Client: The target is the molybdopterin synthase sulfur carrier subunit: MAVEILYFAWVRQKVGKGAERIALPPGATDIAGLMAHLAAQSPGHAEAFAHGKQIRAAVNQEFVAPGHPVKDGDEVAFFPPVTGG

The starting antibody Fv is: VH: QITLKESGPTLVKPTQTLTLTCSFSGFSLSTIGMGVGWIRQPPGKALEWLALINYRDRKYHTTSLKTRLTISKDTSKNQVVLTMTNMDPVDTATYYCARHVPTDSIYGAYFDIWGQGTTVTVSS VL: ELVLTQPPSVSAAPGQKVTISCSGSSSKVRDRAISWYQQLPGTAPKLLIYDNNERPSGIPDRFSGSKSGTSATLGITGLQTGDEADYYCGTGDYLSGEHVFGGGTELTVL

Computed backbone of the complex, before any changes:
């Protein structure tokens, strides 16, 4: 089973791709754990997630906090905060 | 090379159900973020978005027509099907399918490749 | 509900510049990415601009887009008779799946 990930804006630019499908590692039980796992995947991932406090997440199209659970089959979006509004 | 093509009846009587098929090639709805939408255009009038289905089988319909629209996909056949019930002469339009892709912004998406359209006339 | 408003028509002579506006009805447009579509007479719409100011491959640089606040603008320089078309702005939303088009602008090249 896998997690489907979308990246937006400067997160996408630093990671170098707009989307990927990954196997959820046993230790990545929440968004914070998933971000730590992704940070280890490439230099681009590491650069993007070094700014982790400036990254928001949505799980299955609902905005979530870093402690929110992640499970196989979830869609996760990572994006910067909206500036205005 | 990415293409989409609409097919279905060109003449429908009032109250009948319209079924349109979008057949596409050069991309797959198994690709993360991809979707296919339907847009119509009555003669001489503006584009009107109708419905969208994405790679996770999430379905979206314009609010005003939600009770009349059904959208589905067959990823293995590269097809998306739109069904619209209770057709009326005001539904006479050219119907397009188009590939839906996310933008750089989470608050954006656009239709990058369009089919040629199929004209549906609703008349007795 | 989000509405995108365009002038119904614009005109200019060959070789001149024209701009087409697209005004959002809500402050939410400020954060939205705007796309532009060209519809030549009797044809399907074609993507002209995405992400406010990006051109797909094959679109000449005399077509440009910009956005400020809740307003977006399509610019066309060096107008040609082949540019006579209807132009639509649009925006979607990844989270809600909604998509909205402007009412369209008819460009006449005189």
């Amino acid at each position: 089973m896998a997690v489907e990930i979308l990246y937006f804006a400067w997160v996408r630019q630093k990671v170098g791709k707009g989307a990927e499908r990954i196997a959820l590692p046993p230790g990545a039980t929440d968004i914070a754990g998933l971000m730590a796992h992704l940070a280890a995947q490439s230099p681009g991932h590491a650069e993007a997630f070094a700014h982790g406090k400036q990254i928001r997440a949505a799980v299955n199209q609902e905005f979530v906090a870093p402690g929110h659970p992640v499970k196989d089959g979830d869609e996760v979006a990572f994006f910067p905060p909206v500036t205005g509004g | 090379q990415i293409t989409l093509k609409e097919s279905g009846p060109t003449l429908v009587k009032p109250t009948q159900t319209l079924t349109l098929t979008c057949s596409f090639s050069g991309f797959s709805l198994s690709t993360i973020g991809m979707g296919v939408g339907w847009i119509r255009q009555p003669p001489g009038k503006a584009l009107e978005w109708l419905a969208l289905i994405n790679y996770r089988d999430r379905k979206y319909h314009t609010t005003s027509l939600k009770t009349r629209l059904t959208i589905s996909k067959d990823t293995s056949k590269n097809q998306v099907v739109l069904t619209m019930t209770n057709m009326d002469p005001v539904d006479t339009a050219t119907y397009y399918c188009a590939r839906h892709v996310p933008t750089d912004s989470i608050y954006g998406a656009y239709f990058d490749i369009w089919g040629q359209g199929t004209t549906v006339t609703v008349s007795s | 509900e989000l509405v995108l408003t365009q002038p119904p028509s614009v005109s200019a002579a060959p070789g001149q510049k024209v701009t087409i506006s697209c005004s959002g009805s809500s402050s939410k447009v400020r954060d939205r990415a705007i796309s532009w579509y060209q519809q030549l007479p009797g044809t399907a719409p074609k993507l002209l601009i995405y992400d406010n100011n990006e051109r797909p491959s094959g679109i000449p640089d005399r077509f440009s887009g910009s956005k400020s606040g809740t307003s977006a603008t399509l610019g066309i320089t060096g107008l040609q008779t082949g540019d006579e078309a209807d132009y639509y702005c649009g925006t979607g939303d990844y989270l809600s799946g909604e998509h909205v088009f402007g009412g369209g602008t008819e460009l006449t090249v005189l």

Consultant: Every structure and every shift in binding here is a prediction, not a measurement.

Client: Numbering sequentially along each chain, the first mutant changes VH Tyr55 to Met and VH Arg58 to His. The tyrosine hydrogen-bonds to target Glu75, the arginine to target Gln61 and the Asn60 backbone. What happens?

Consultant: Predicted binding is weaker, and no reliable pose emerges. Losing those polar links may be responsible, but the two changes cannot be separated.

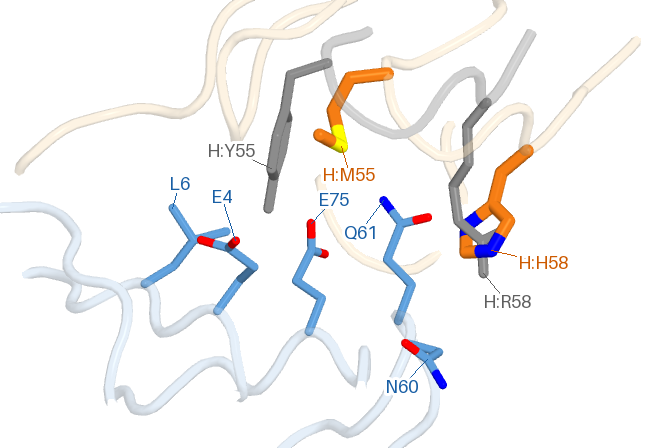
VH Tyr55 to Met and Arg58 to His near target Asn60, Gln61 and Glu75, with old side chains gray, new ones orange and target residues blue. The close-ups each come from a single predicted structure, whose polar contacts are dashed; the discussion ignores those that don't recur across predictions.

Client: What about VH Asp104 to Tyr with VL Tyr94 to Ser? The aspartate bonds to target Ala9 and forms a salt bridge with Arg12. The tyrosine lies against target Leu6 and Phe8 and hydrogen-bonds to Gln61 and Glu75.

Consultant: The modelled interface deteriorates. The pose is uncertain, though giving up both a charge pair and an aromatic contact is a plausible cause.

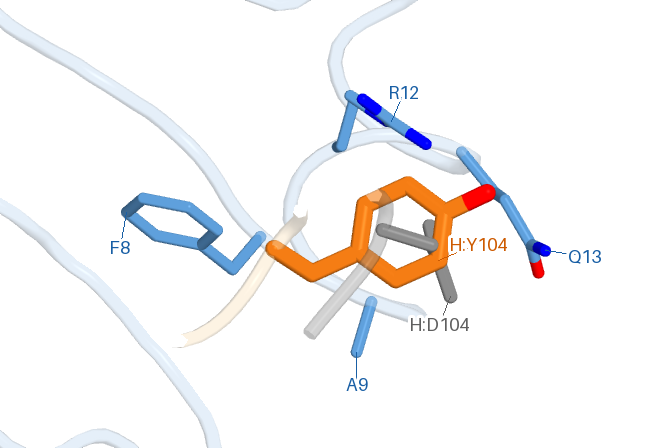
VH Asp104 to Tyr, laid onto the earlier pose beside target Ala9 and Arg12.

Client: And VL Arg30 to Ser? This CDR-L1 arginine only grazes target Gly84 and Gly85.

Consultant: Predicted binding is about the same, so the starting sequence remains the working design. Serine makes no lasting contact, suggesting that this brush with the target's tail matters little.

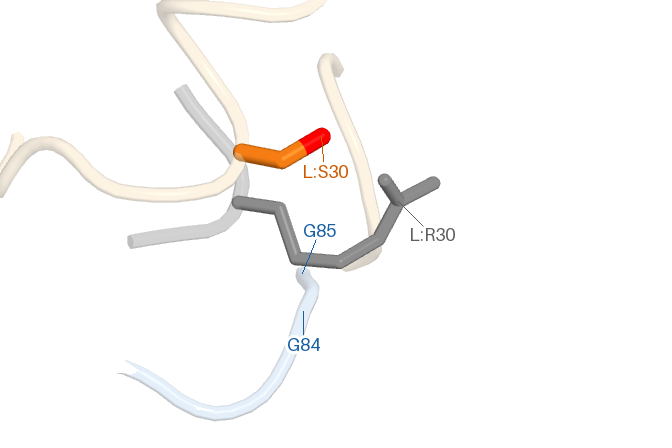
VL Arg30 to Ser near target Gly84 and Gly85.

Client: How does VH Tyr55 to Arg fare, replacing the CDR-H2 partner of target Glu75?

Consultant: It is expected to be a weaker binder and cannot be placed reliably. A positive charge looks attractive beside glutamate, but the long arginine may not fit there.

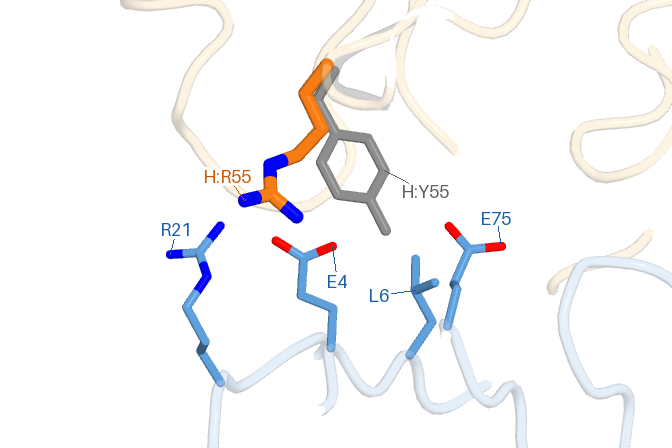
VH Tyr55 to Arg, laid onto the earlier pose near target Glu4, Arg21 and Glu75.

Client: In CDR-H3, VH Pro102 skims target Phe8. What does Pro102 to Leu do?

Consultant: The modelled interface improves, and this becomes the working design. Leucine reaches target Leu6, while VL Tyr94 settles against target Glu75 and Ala77. Better nonpolar packing probably outweighs the hydrogen bonds lost from VH Ser30 and Arg58.

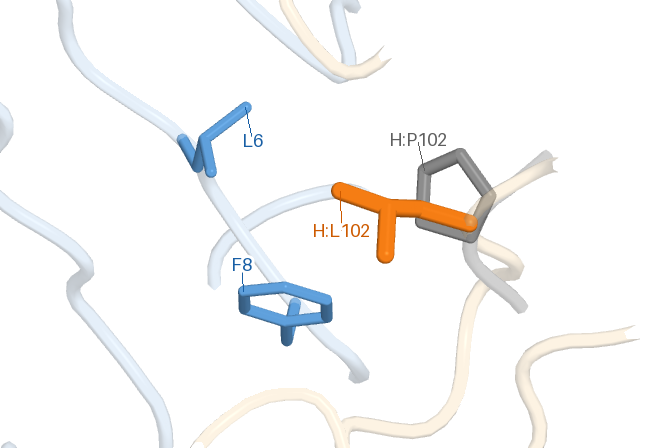
VH Pro102 to Leu beside target Leu6 and Phe8.

Client: What about VH Tyr55 to Asn? The tyrosine now rests against target Glu75 as well as bonding to it.

Consultant: Predicted binding holds level, and the working design keeps tyrosine. Asparagine merely brushes target Glu4, while VH Arg58 regains its bond to target Gln61, perhaps compensating. The ring seems dispensable here.

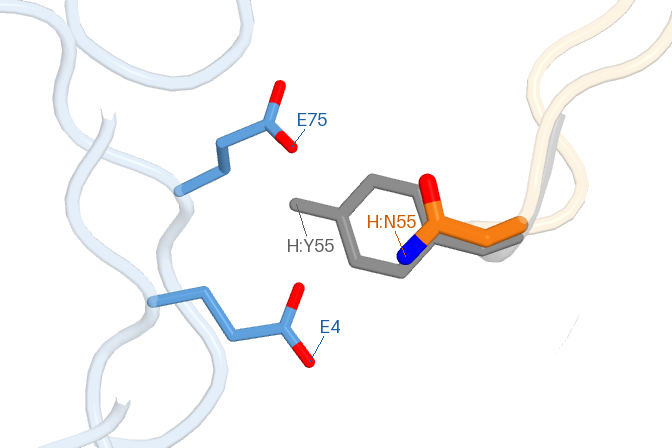
VH Tyr55 to Asn near target Glu4 and Glu75.

Client: Take VH Asp104 to Glu with VL Lys28 to Asn. The aspartate bonds to target Gln13 and, backbone to backbone, to Ala9. The lysine just reaches target Gly84.

Consultant: There is no clear predicted gain or loss, and neither change is kept. Glutamate preserves those bonds and leans on target Arg12, while asparagine has no stable partner. A longer acid appears to be tolerated.

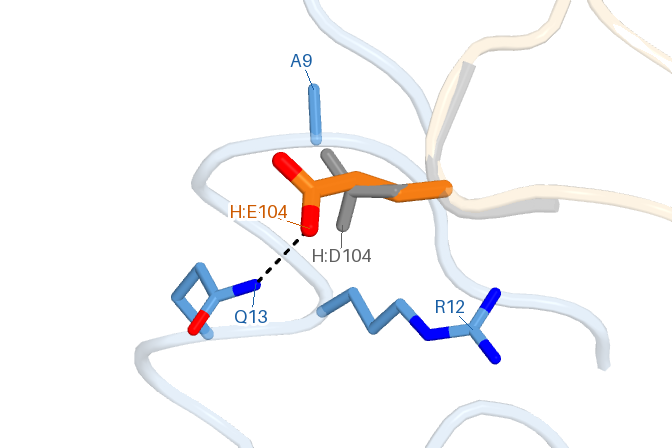
VH Asp104 to Glu with target Ala9, Arg12 and Gln13.

Client: And VH Met34 to Val with VL His99 to Ser? Neither old residue holds a contact with the target.

Consultant: Predicted binding is stronger, and both join the working design. The new residues make no lasting contact either, so contacts do not explain the result.

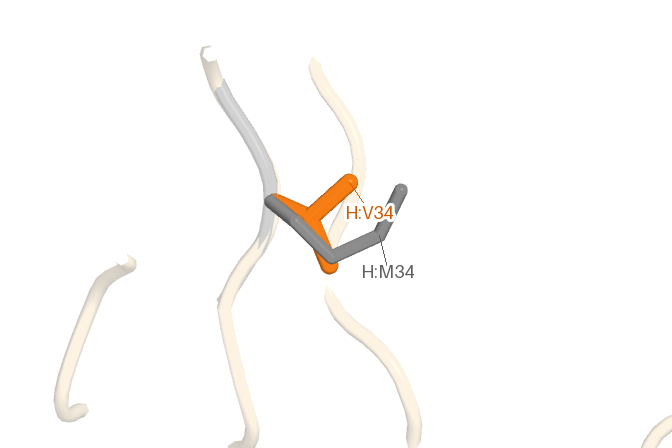
VH Met34 to Val, with no target residue close enough to draw.

Client: What follows from VH Asn54 to His with VH Ile106 to Gly? The asparagine grazes target Gln61, and the isoleucine sits against target Phe8 and Phe79.

Consultant: A predicted loss. Histidine finds no steady partner, and glycine hardly reaches the phenylalanines. Stripping the side chain from that aromatic patch is the likelier cause, though it is not isolated.

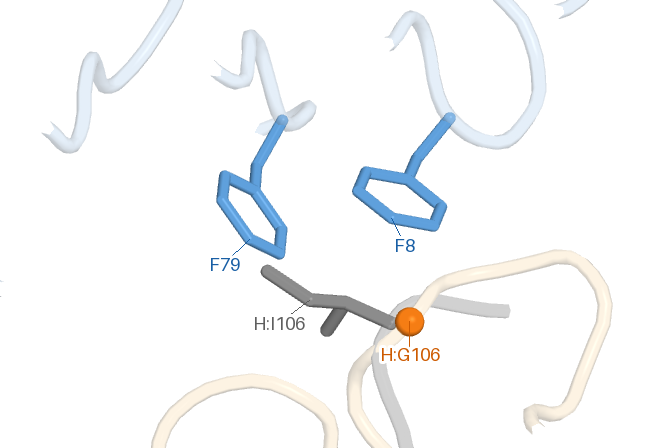
VH Ile106 to Gly beside target Phe8 and Phe79.

Client: How about VH Val101 to Gly with VH Tyr110 to Val? Both lie in CDR-H3 without persistent target contacts.

Consultant: This mutant is expected to be a stronger binder and becomes the working design. Neither new residue engages the target, and VH Ile32 loses touch with target Leu6. The loop may sit more comfortably, but the contacts offer no explanation.

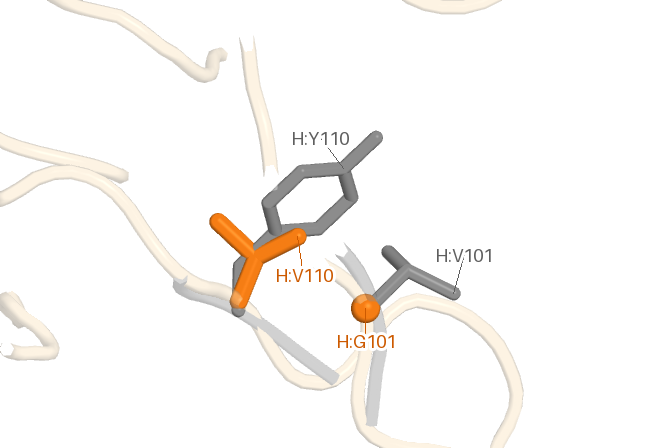
VH Val101 to Gly and Tyr110 to Val, with no target residue near enough to show.

Client: Consider VH Asp104 to Trp with VL Tyr94 to Gln. The aspartate bonds to target Ala9, Arg12 and Gln13. The tyrosine, in CDR-L3, spans target Leu6, Phe8, Gln61, Glu75 and Ala77.

Consultant: Predicted binding is weaker. Tryptophan keeps the backbone bond to Ala9 but only rests against Arg12 and Gln13, and glutamine retains just Phe8. Bulk probably cannot make up for the lost salt bridge and the tyrosine's broad coverage.

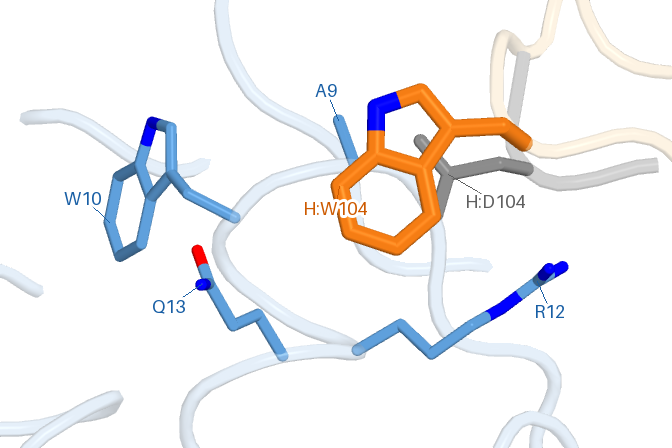
VH Asp104 to Trp near target Ala9, Arg12 and Gln13.

Client: And VH Arg56 to Lys with VL Gly97 to Gln? The arginine pairs with target Glu4, bonds to the Gly73 backbone and touches Glu75. The glycine has no regular contact.

Consultant: The modelled interface is about as good, so the working design stands. Lysine keeps the salt bridge and the bond to Gly73, and glutamine meets target Gln61. Either positive side chain seems to serve.

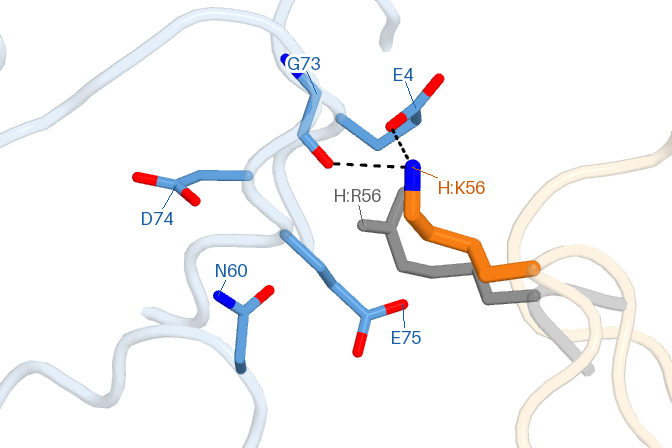
VH Arg56 to Lys with target Glu4, Gly73 and Glu75.

Client: What of VH Arg58 to Ile with VL Tyr94 to Ala? The arginine bonds to the target's Asn60 backbone, and the tyrosine covers that broad patch around target Phe8 and Glu75.

Consultant: The predicted loss is large, with no dependable pose. Isoleucine's side chain cannot hydrogen-bond, and alanine is probably too small to replace the ring. Every mutant lacking VL Tyr94 has fared worse, though always with a second change.

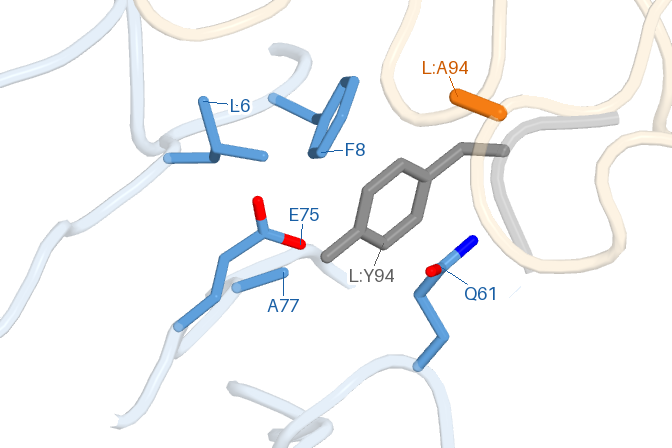
VL Tyr94 to Ala, laid onto the earlier pose among target Leu6, Phe8, Gln61, Glu75 and Ala77.

Client: How does VH Tyr60 to Gln with VH Ile106 to Tyr do? The old tyrosine hydrogen-bonds to target Gln61, and the isoleucine contacts target Phe8 and Phe79.

Consultant: The modelled interface deteriorates sharply. Glutamine loses the bond, and the new tyrosine leaves the phenylalanines, only grazing target Ala9. It may be too bulky for that spot, although either change could contribute.

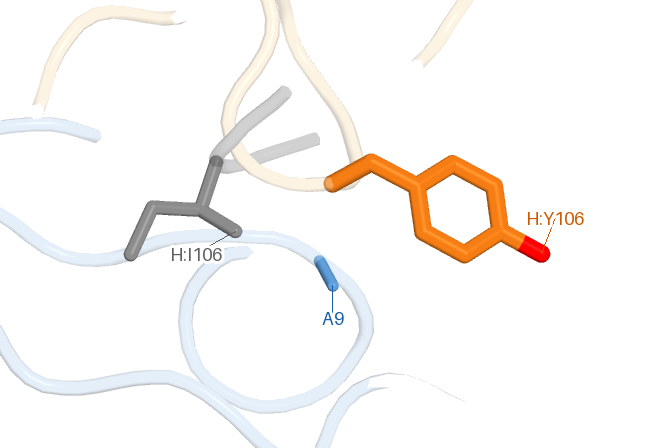
VH Ile106 to Tyr near target Ala9, with the old binder laid onto the new pose.

Client: And VH Tyr55 to Met with VH Arg56 to His? Both old residues engage target Glu4 and Glu75, and the arginine also bonds to Gly73.

Consultant: Expect a weaker binder. Histidine hydrogen-bonds to Glu75, but methionine scarcely reaches it, and neither holds Glu4. Leaving that acid without these partners is a likely cost.

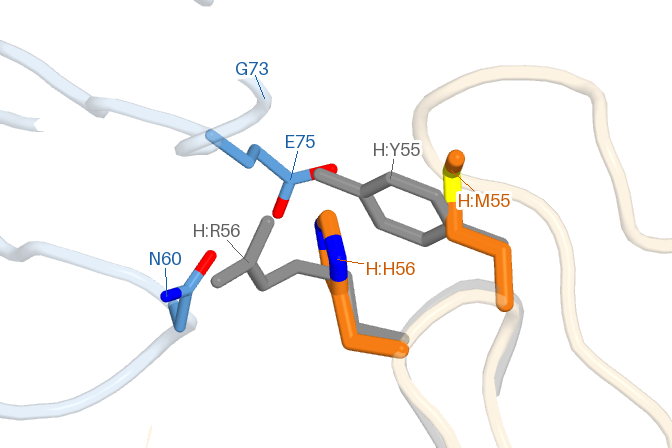
VH Tyr55 to Met and Arg56 to His near target Gly73 and Glu75, with the old binder laid onto the new pose.

Client: What about VH Leu102 to Thr with VH Ile106 to Pro? The leucine covers target Leu6 and Phe8, the isoleucine Phe8 and Phe79.

Consultant: Predicted binding is much weaker. Threonine keeps only Phe8, proline still meets both rings, and VH Tyr107 loses target Val82. Reduced nonpolar coverage and a loop constrained by proline could both matter.

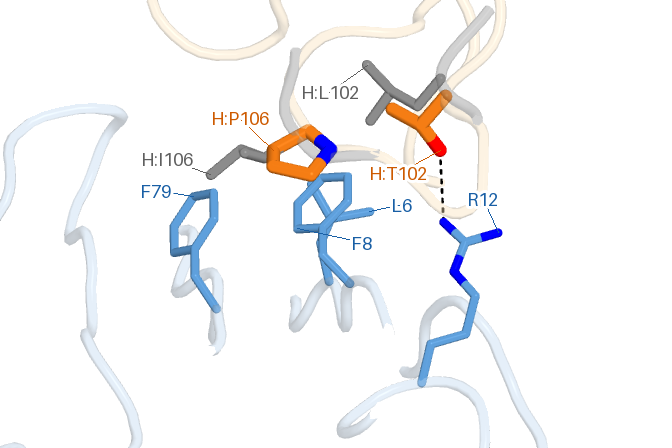
VH Leu102 to Thr and Ile106 to Pro beside target Leu6, Phe8 and Phe79.

Client: And VL Leu95 to Tyr, where leucine lies against target Gln61 and Phe63?

Consultant: That brings a predicted loss. Tyrosine touches the same residues, so the contacts give no clear reason. The larger ring may simply fit less well.

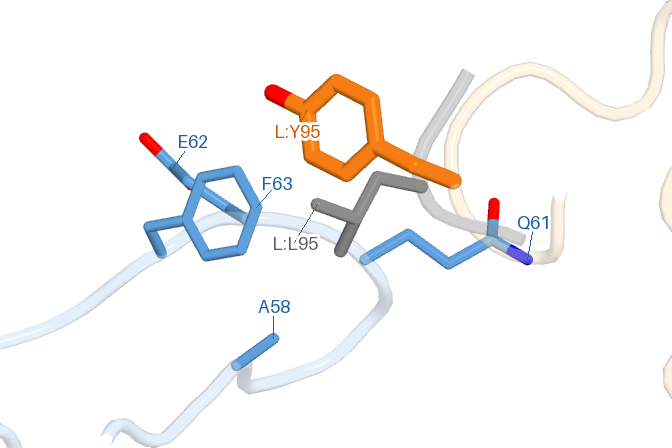
VL Leu95 to Tyr near target Gln61 and Phe63.

Client: Which design comes out best overall?

Consultant: The working design carrying VH Met34 to Val, Val101 to Gly, Pro102 to Leu and Tyr110 to Val, plus VL His99 to Ser. It is expected to be a far stronger binder than the start, with moderate confidence in its modelled interface.

Its sequence is: VH: QITLKESGPTLVKPTQTLTLTCSFSGFSLSTIGVGVGWIRQPPGKALEWLALINYRDRKYHTTSLKTRLTISKDTSKNQVVLTMTNMDPVDTATYYCARHGLTDSIYGAVFDIWGQGTTVTVSS VL: ELVLTQPPSVSAAPGQKVTISCSGSSSKVRDRAISWYQQLPGTAPKLLIYDNNERPSGIPDRFSGSKSGTSATLGITGLQTGDEADYYCGTGDYLSGESVFGGGTELTVL

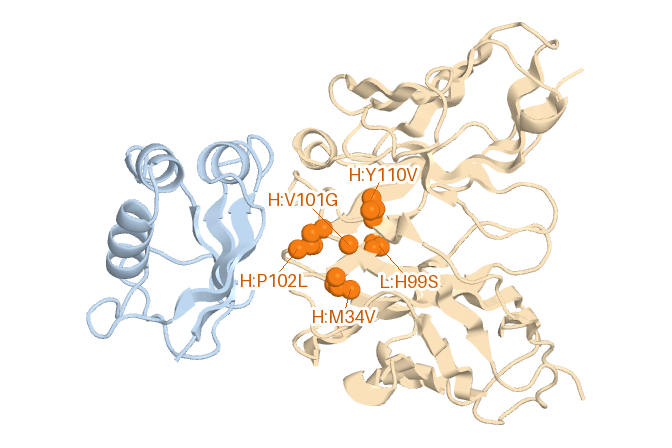
The final complex, with the target pale blue, the binder pale orange and side chains that differ from the start as orange spheres.

Client: So what does this target want from a binder?

Consultant: The predictions favor aliphatic side chains over target Leu6, Phe8 and Phe79: leucine at VH 102, the only gain traced to a single change, and isoleucine at VH 106. They also favor VL Tyr94 bridging that patch and target Glu75, with VL Leu95 against target Phe63.

Around this core, they favor an acid at VH 104 near target Arg12, a positive charge at VH 56 for target Glu4, and hydrogen bonds from VH Arg58 and Tyr60 to target Asn60 and Gln61. VH 55 accepts tyrosine or asparagine. Smaller residues at VH 34, 101 and 110 and VL 99 help in pairs, for unclear reasons.

They argue against arginine at VH 55 and tyrosine at VL 95. On the less certain evidence of paired changes, they also discourage replacing VL Tyr94, putting aromatics at VH 104, or using glycine, proline or tyrosine at VH 106.